Substitutions in a nanobody directed at a viral PC4 C-terminal domain-containing protein

The target, a transcriptional coactivator p15 (PC4) C-terminal domain-containing protein from a prokaryotic dsDNA virus, had the sequence: MDNEKIIARIARNESDELLVRSGRYWNIDIIDLRWYNNNNPTRKGLRCNMKEARLLLRALQKTIGDVNEDEQKSDEN

The starting nanobody (VHH) had the sequence: QVQLQESGGGLVQAGGSLRLSCAASGRISSTYLMGWFRQAPGKEREFVAAVFWSSGITYNADSVKGRFTISRDNAKNTVSLQMNSLKPEDTAVYYCAAADFQSSDPKELAYWGQGTQVTVSS

Folding the sequences together gives this model.
């Protein structure tokens, strides 16, 4: 992977984290989402081209956006 | 395993065209890229073009965009490179390659052909 950038590190515990990285592979702009254990990449991950990454973004926004609200306040009804 | 064999190289005058072909033996998984790289004497191997095996979506290096077209034929288990408007700078050994786009294992190397010479005379 060329032009690698770490976009985000999402810790699960002291040794495990999900890394979101961008870069290029065979001249393809990619996003790699991958579990790292003690700073080593694992086989648990997904590599997306930009088209796939955009679709994933839409899916996540649809689901997470519906949860980001004051439903806890309204559930007291 | 995948074995790759290139064909179609040769000598051509500047402005001319060539079509390279690469035959794959063995099964190509749906997550694979197939593509072409080239290496001129004294230079590092460089990316030329790639195609996703399943979708047919293509990618080209900036230096060949608009002149080279990669395509694949799933039924014949082949990938081709149509090279138009050839320049002396395109002179190189052209290698067919196949790699799993989803692989994160640094030991999971691409499969490479033996190469075919393309020589563009001015």
């Amino acid at each position: 992977m060329d032009n690698e950038k770490i976009i985000a590190r999402i810790a699960r515990n002291e040794s495990d984290e999900l890394l979101v990285r961008s870069g290029r592979y065979w001249n393809i702009d990619i996003i790699d989402l991958r579990w790292y254990n003690n700073n080593n990449p694992t086989r648990k991950g997904l590599r997306c081209n930009m088209k796939e990454a955009r679709l994933l973004l839409r899916a996540l926004q649809k689901t997470i956006g519906d949860v980001n609200e004051d439903e806890q306040k309204s559930d007291e009804n | 395993q995948v074995q790759l064999q290139e064909s179609g190289g040769g000598l051509v005058q500047a402005g001319g065209s060539l079509r390279l072909s690469c035959a794959a033996s063995g099964r190509i998984s749906s997550t694979y890229l197939m593509g072409w790289f080239r290496q001129a004497p004294g230079k590092e191997r460089e990316f030329v073009a790639a195609v996703f095996w399943s979708s047919g979506i293509t990618y080209n290096a900036d230096s060949v965009k608009g002149r080279f077209t990669i395509s694949r034929d799933n039924a014949k288990n082949t990938v081709s490179l149509q090279m138009n408007s050839l320049k002396p700078e395109d002179t190189a050994v052209y290698y067919c390659a196949a790699a799993d786009f989803q692989s994160s294992d640094p030991k999971e190397l691409a499969y490479w052909g033996q190469g075919t010479q393309v020589t563009v005379s001015s």

The site centred on target W26, in a loop between the strand residues Y25 and I28, and extended to target I30 and a strand carrying R47, C48 and N49. Residues are numbered sequentially along each chain, not by an antibody scheme. All structures and effects on binding described here were computed, not measured in a laboratory.

In the starting complex, binder L33 (CDR1), F37 and F47 (framework), A50 (CDR2), and A97 and A99 (CDR3) surrounded target W26. Binder L33, F52 and Y59 lay against target I28, and binder N60 formed a backbone hydrogen bond with target N27. In CDR3, F101 touched target Y25, I30 and R47 to N49, while Q102 rested on target R47 and hydrogen-bonded to its backbone. This nanobody was the initial working design, and each candidate was built from the working design of the time.

The Q102E candidate was compared with the working design, and its predicted binding was judged worse. The CDR3 glutamate kept neither of the glutamine's interactions with target R47, although binder F101 gained a backbone hydrogen bond to that residue. An acid beside an arginine might seem attractive, but the original hydrogen bond was to the backbone. A glutamine amide can donate to a backbone carbonyl and a carboxylate cannot, which may explain the loss.

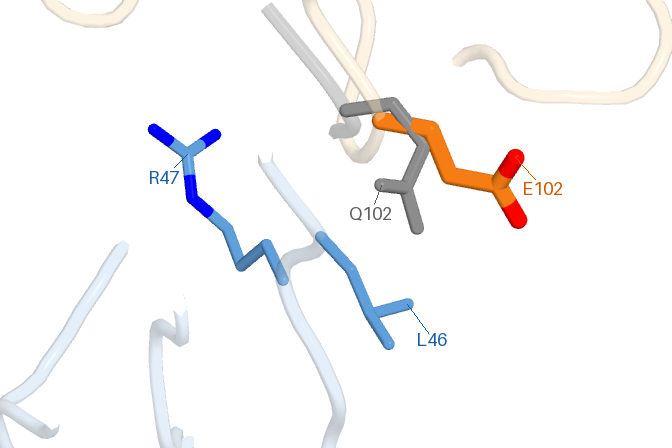
Q102E beside target L46 and R47, with the old side chain in gray, the new one in orange and target residues in blue. The close-ups each come from a single predicted structure, whose polar contacts are dashed; a bond that most other predictions lack is treated as absent in the text.

With L33K and Y59H in place, the binder was predicted to underperform the working design by a wide margin. The complex could not be modelled reliably, so the new contacts were unknown. Binder L33 had covered target Y25, W26 and I28, and binder Y59 had also covered I28. Placing a charge and a smaller, more polar ring on this hydrophobic patch was plausibly costly, but the two effects could not be separated.

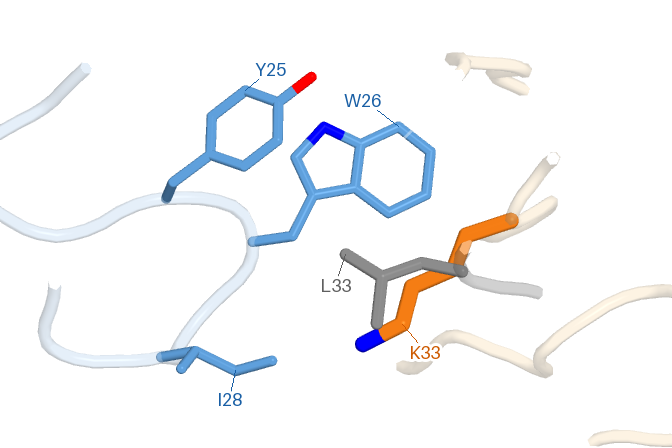
L33K with target Y25, W26 and I28.

Together, F52H, Q102G and S104T made the modelled binder bind the target less well. In CDR2, H52 lost the phenylalanine's contact with target I28, and in CDR3, G102 lost the hold on target R47. Binder T104 formed a backbone hydrogen bond with target R34, which the serine had only grazed, and binder P106 settled against target R34, T42 and R43. These gains apparently did not make up for two lost anchors.

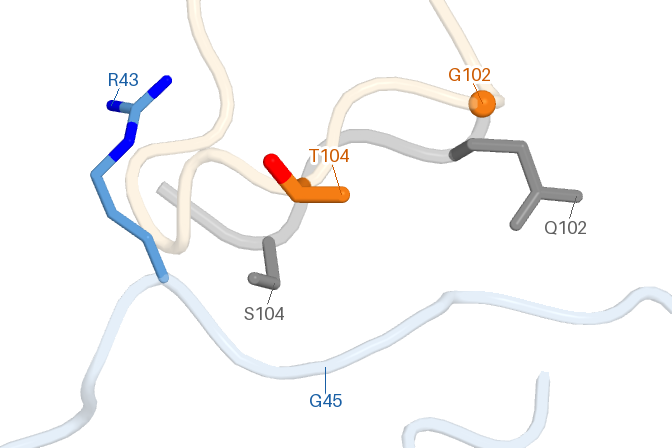
S104T and Q102G near target R43 and G45, with the old binder superposed on the new pose.

As far as predicted binding went, the combination of L33Y, Q102Y and S103D was detrimental, and it yielded no dependable binding geometry. Binder S103 had made no lasting contact, whereas L33 and Q102 had engaged the target W26 patch and R47, respectively. Bulky rings may have fitted poorly at those two positions, though no single substitution could be blamed.

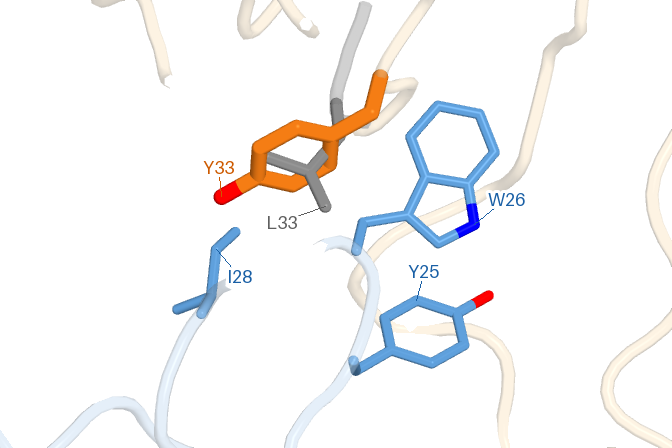
L33Y with target Y25, W26 and I28.

Incorporating L33I was predicted to leave affinity about the same, and the working design was retained. Isoleucine still touched target W26 but no longer Y25 or I28, and binder A50 also lost contact with W26. Position 33 thus seemed to tolerate a change of shape when the side chain stayed aliphatic and similar in size.

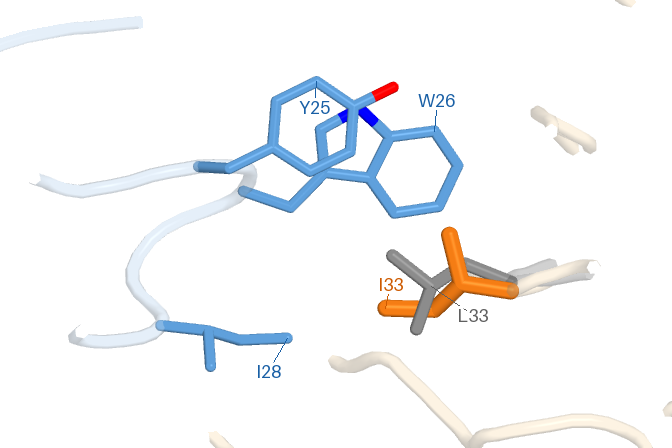
L33I with target Y25, W26 and I28.

The candidate carrying I57E and P106L was assessed next, and its predicted binding was judged better. Neither original residue had held a steady contact. Now E57 in CDR2 hydrogen-bonded to target N49, and L106 in CDR3 lay against target Y25 and R47. Binder F101 gave up target Y25 and N49 but gained a backbone hydrogen bond to R47, while binder A99 reached Y25. A carboxylate suits an asparagine amide, and leucine can cover both an aromatic ring and the aliphatic stem of arginine, so either substitution could have contributed. Both entered the working design.

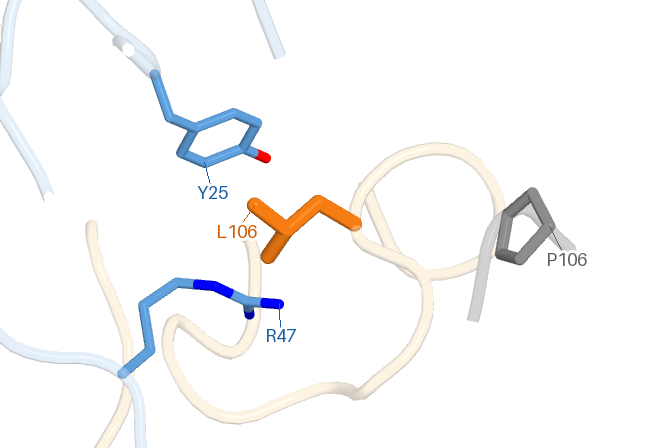
P106L with target Y25 and R47, with the old binder superposed on the new pose.

With S104L in place, the binder was predicted to match the working design. The serine had only brushed target R34, T42, R43 and R47. The leucine made firmer contact with R34, and binder L106 gained a backbone hydrogen bond to target Y25. These additions brought no clear advantage, and the substitution was set aside.

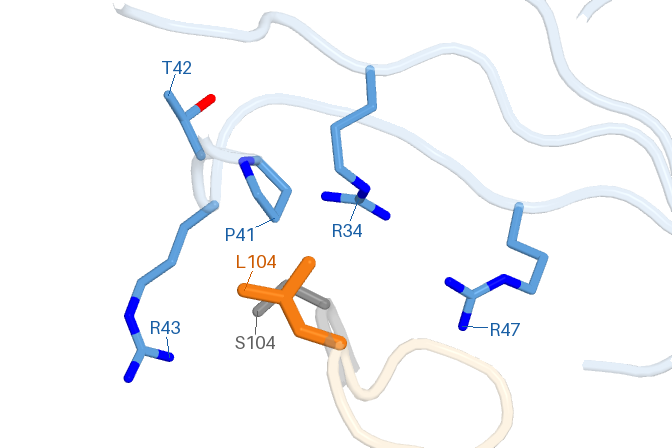
S104L among target R34, P41, T42, R43 and R47.

Introducing F52E, S103G and S104D made the binder, by prediction, bind the target more weakly. Binder E52 exchanged contact with target I28 for a hydrogen bond to N49, D104 formed a salt bridge with target R43, and F101 regained N49. However, the backbone hydrogen bonds from binder positions 101 and 103 to target R47 disappeared, as did the packing of binder L106 on target Y25 and R47. The new polar pairs were probably poor compensation for lost hydrophobic cover and backbone pairing, and glycine may also have loosened the loop.

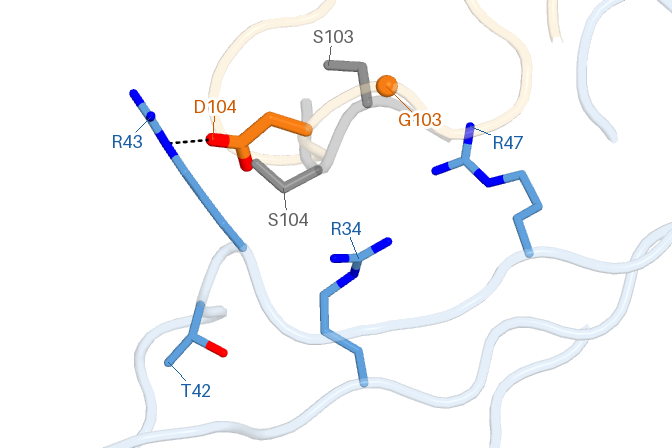
S104D and S103G with target R34, T42, R43 and R47.

For computed binding, K107E was neutral. The CDR3 lysine had had no stable partner, while the glutamate hydrogen-bonded to the backbone of target M1. A bond to a chain terminus, which is often mobile and exposed, may be worth little alone. The working design was unchanged.

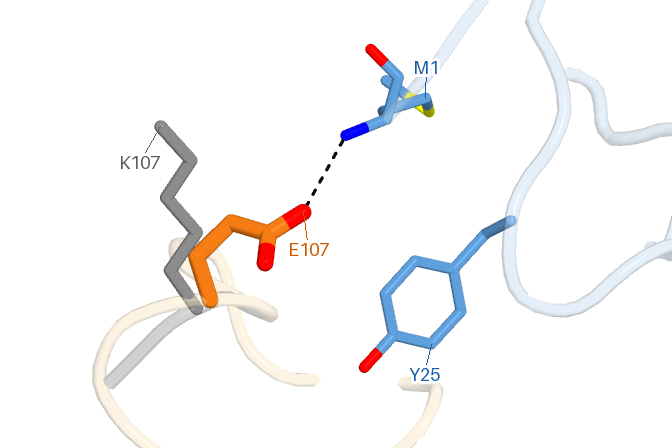
K107E with target M1 and Y25.

Incorporating M34F was not expected to alter affinity appreciably. Methionine and phenylalanine at this CDR1 position both made only marginal contact with target W26. This side chain usually points into the core of a nanobody, consistent with the small effect at the interface. The substitution was not adopted at this stage.

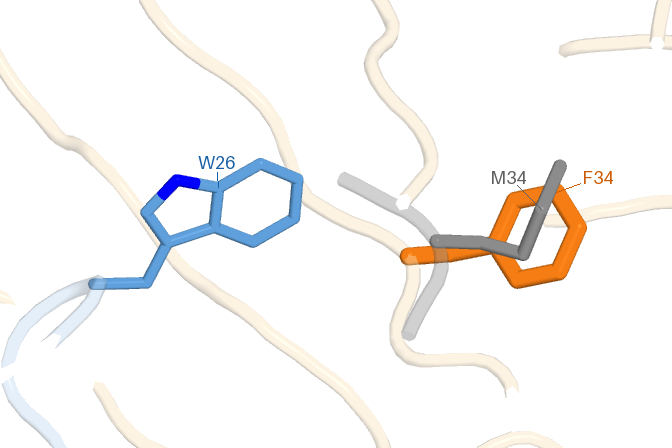
M34F near target W26.

The A97L candidate was set against the working design, and its modelled binding was judged worse. Leucine touched target W26 just as alanine had, but its neighbours rearranged. Binder A50 lost W26, and binder L33 and A99 lost target Y25, although F101 gained target I28 and N49 and L106 gained W26. The small alanine probably left room for the tryptophan, which the larger side chain shifted in its pocket.

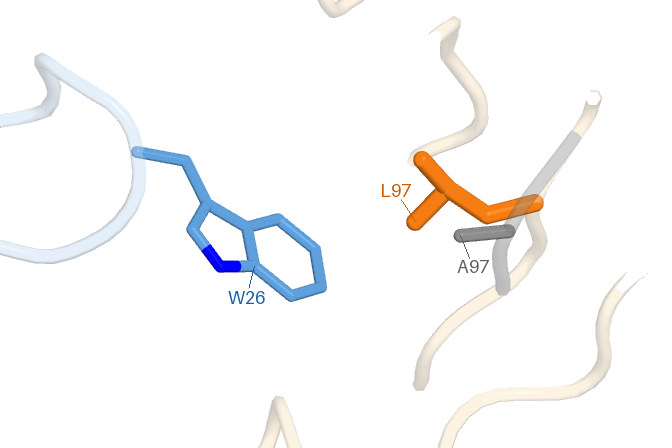
A97L with target W26.

With M34F, S104L and K107E in place together, the binder was predicted to outperform the working design. Binder F34 remained peripheral to target W26, but L104 rested on target R34 and P41, and E107 packed against target M1 and Y25 as well as bonding to the M1 backbone. Binder L106 gained its backbone hydrogen bond to Y25, while A99 lost contact there. Each substitution had been neutral alone, so small gains may have added up or jointly steadied CDR3. All three were carried forward.

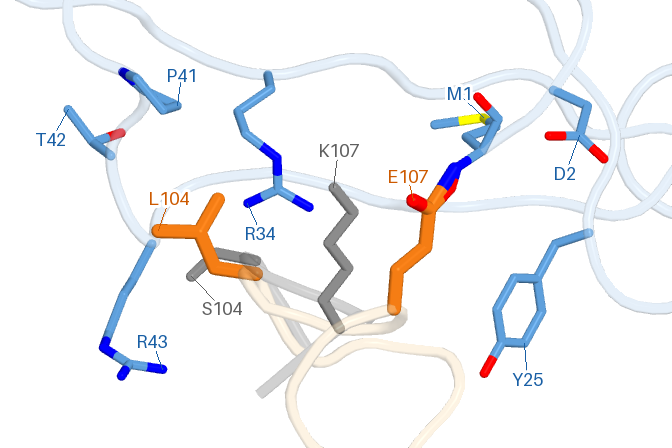
S104L and K107E with target M1, D2, Y25, R34, P41, T42 and R43.

The set Y59L, F101I and L106R made the binder, as modelled, bind the target far worse, and no trustworthy arrangement of the complex emerged. Binder Y59 had covered target I28 and hydrogen-bonded to N49, F101 had spanned target I30, R47 and C48, and L106 had bridged target Y25 and R47. The substitutions removed two aromatic rings and introduced a positive charge where the leucine had met an arginine. Any of these changes could have been damaging.

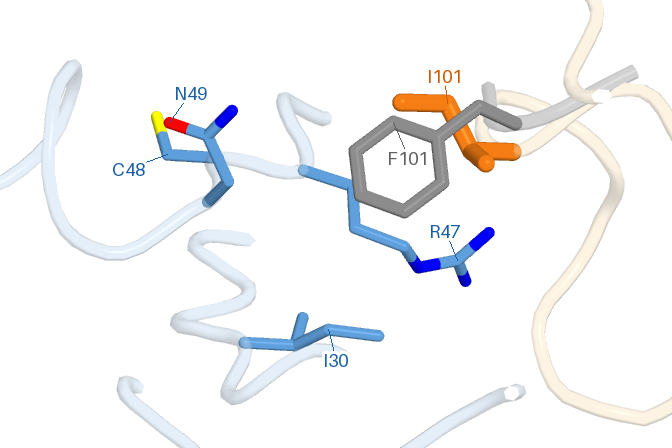
F101I with target I30, R47, C48 and N49, with the variant superposed on the earlier design's pose.

In terms of predicted binding, A110V was beneficial. The CDR3 alanine had scarcely reached target Y25 and W26, whereas valine packed against W26 with no other change in contacts. Its added methyl groups probably filled spare room beside the tryptophan without disturbing the neighbours, in contrast to leucine at binder position 97. V110 joined the working design.

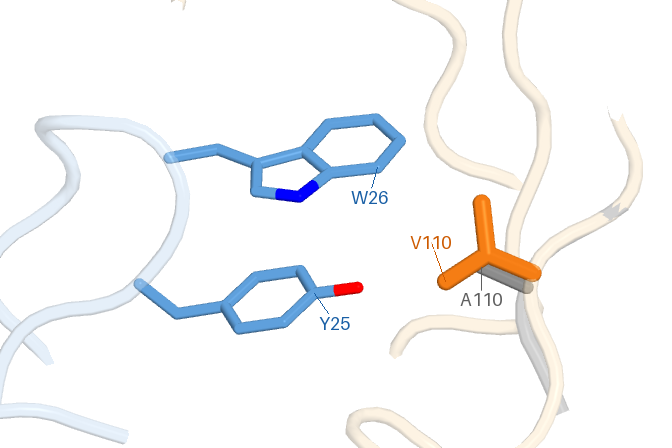
A110V with target Y25 and W26.

Incorporating the reversions F34M, L106P and E107K was predicted to reduce affinity greatly. Binder P106 and K107 lost the contacts that leucine and glutamate had made with target M1, Y25 and R47, and binder L104 lost target T42. Binder F101 returned to target Y25 and N49, and position 34 stayed marginal. Proline lacks a backbone NH and restricts loop shape, which could account for the lost hydrogen bond to Y25. The result pointed to the 106–107 pair as important, without isolating either residue.

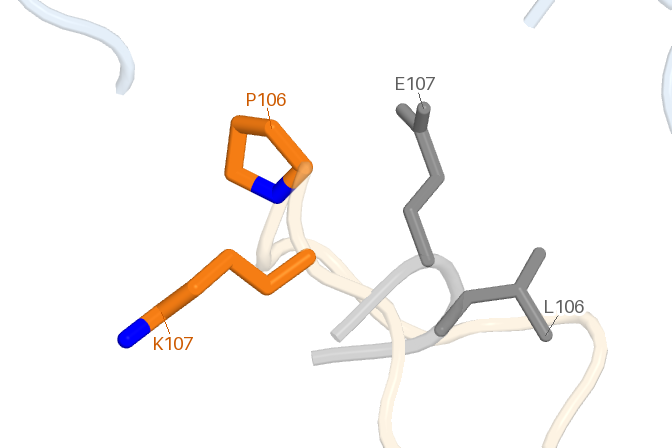
L106P and E107K, with the old binder superposed on the new pose and no target residue close enough to draw.

The candidate with S29P and E108K was evaluated against the working design, and its predicted binding was judged equivalent. Neither position, in CDR1 and CDR3 respectively, engaged the target before or after. Binder E107 lost its packing on target Y25 at no evident cost. The pair was not kept.

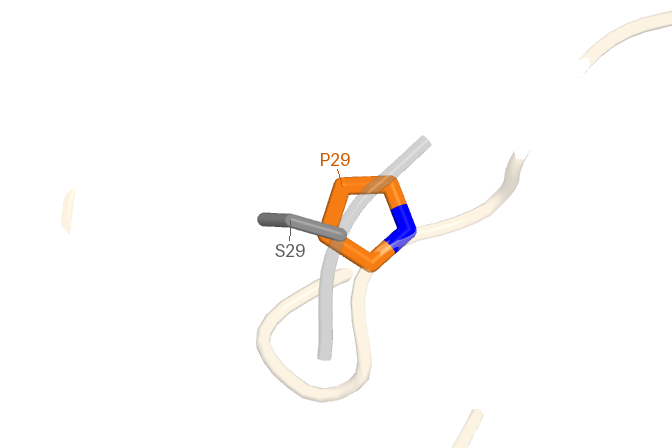
S29P, with no target residue close enough to draw.

With E108K alone in place, the binder was expected to perform on a par with the working design, which was retained. Neither side chain had a persistent target partner, so the charge reversal probably took place in solvent.

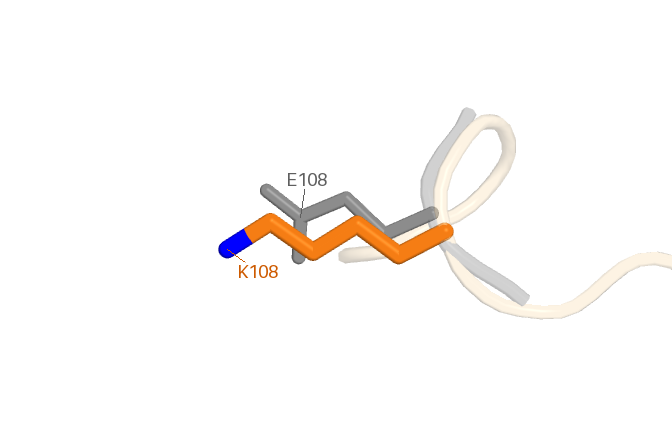
E108K, with no target residue close enough to draw.

Pairing S29P with L109D made the modelled binder bind the target no differently. Both positions stayed off the interface, which probably explained why a proline in CDR1 and a switch from hydrophobic to acidic in CDR3 were tolerated. Neither was carried forward.

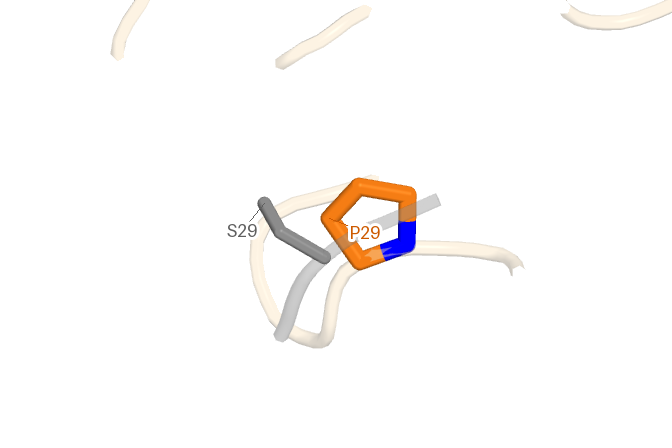
S29P, again with no target residue near enough to draw.

As far as computed binding went, F34I was detrimental. Like phenylalanine, isoleucine only grazed target W26, yet binder L104 lost target T42, E107 lost Y25 and V110 lost W26. Direct contacts at position 34 did not explain this. The β-branched side chain may have altered the packing beneath the loops in a way that methionine and phenylalanine did not.

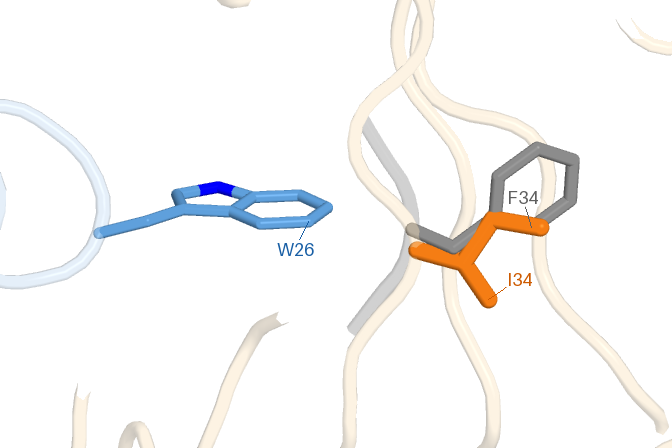
F34I near target W26.

The best design overall carried M34F, I57E, S104L, P106L, K107E and A110V. It was predicted to bind far better than the starting nanobody, with moderate confidence in the modelled interface. Its sequence was: QVQLQESGGGLVQAGGSLRLSCAASGRISSTYLFGWFRQAPGKEREFVAAVFWSSGETYNADSVKGRFTISRDNAKNTVSLQMNSLKPEDTAVYYCAAADFQSLDLEELVYWGQGTQVTVSS

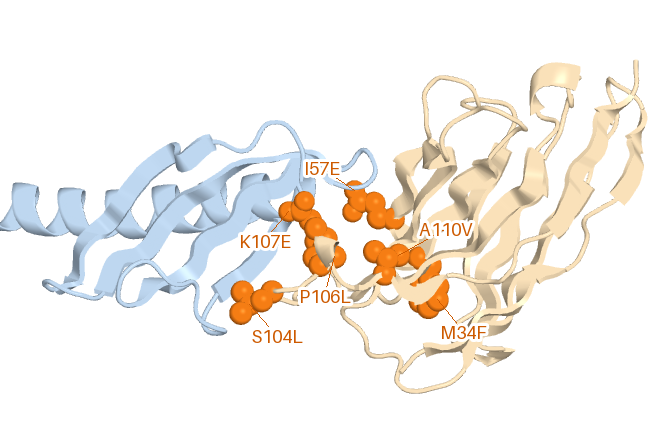
The final complex, with the target in pale blue, the binder in pale orange and side chains that differ from the start as orange spheres.

Overall, the predictions favored a snug hydrophobic pocket for target W26, formed by binder L33, F37, F47, A50, A97, A99 and V110, with a mid-sized aliphatic residue at 33, a small one at 97 and valine at 110. The best design kept aromatic F52 and Y59 over target I28 and offered hydrogen-bonding groups from E57 and Y59 to target N49. Along target R47, the predictions favored aromatic F101, a neutral amide at 102 and backbone pairing through 101 and 103. They also favored, as a group, leucines at binder 104 and 106 and glutamate at 107, reaching target R34, T42, R43, Y25 and M1, accompanied by F34. Binder positions 29, 108 and 109 tolerated the changes tried. The predictions disfavored leucine at 97, glutamate at 102, isoleucine at 34, and combinations that traded hydrophobic anchors for polar or charged residues, even when a new salt bridge formed.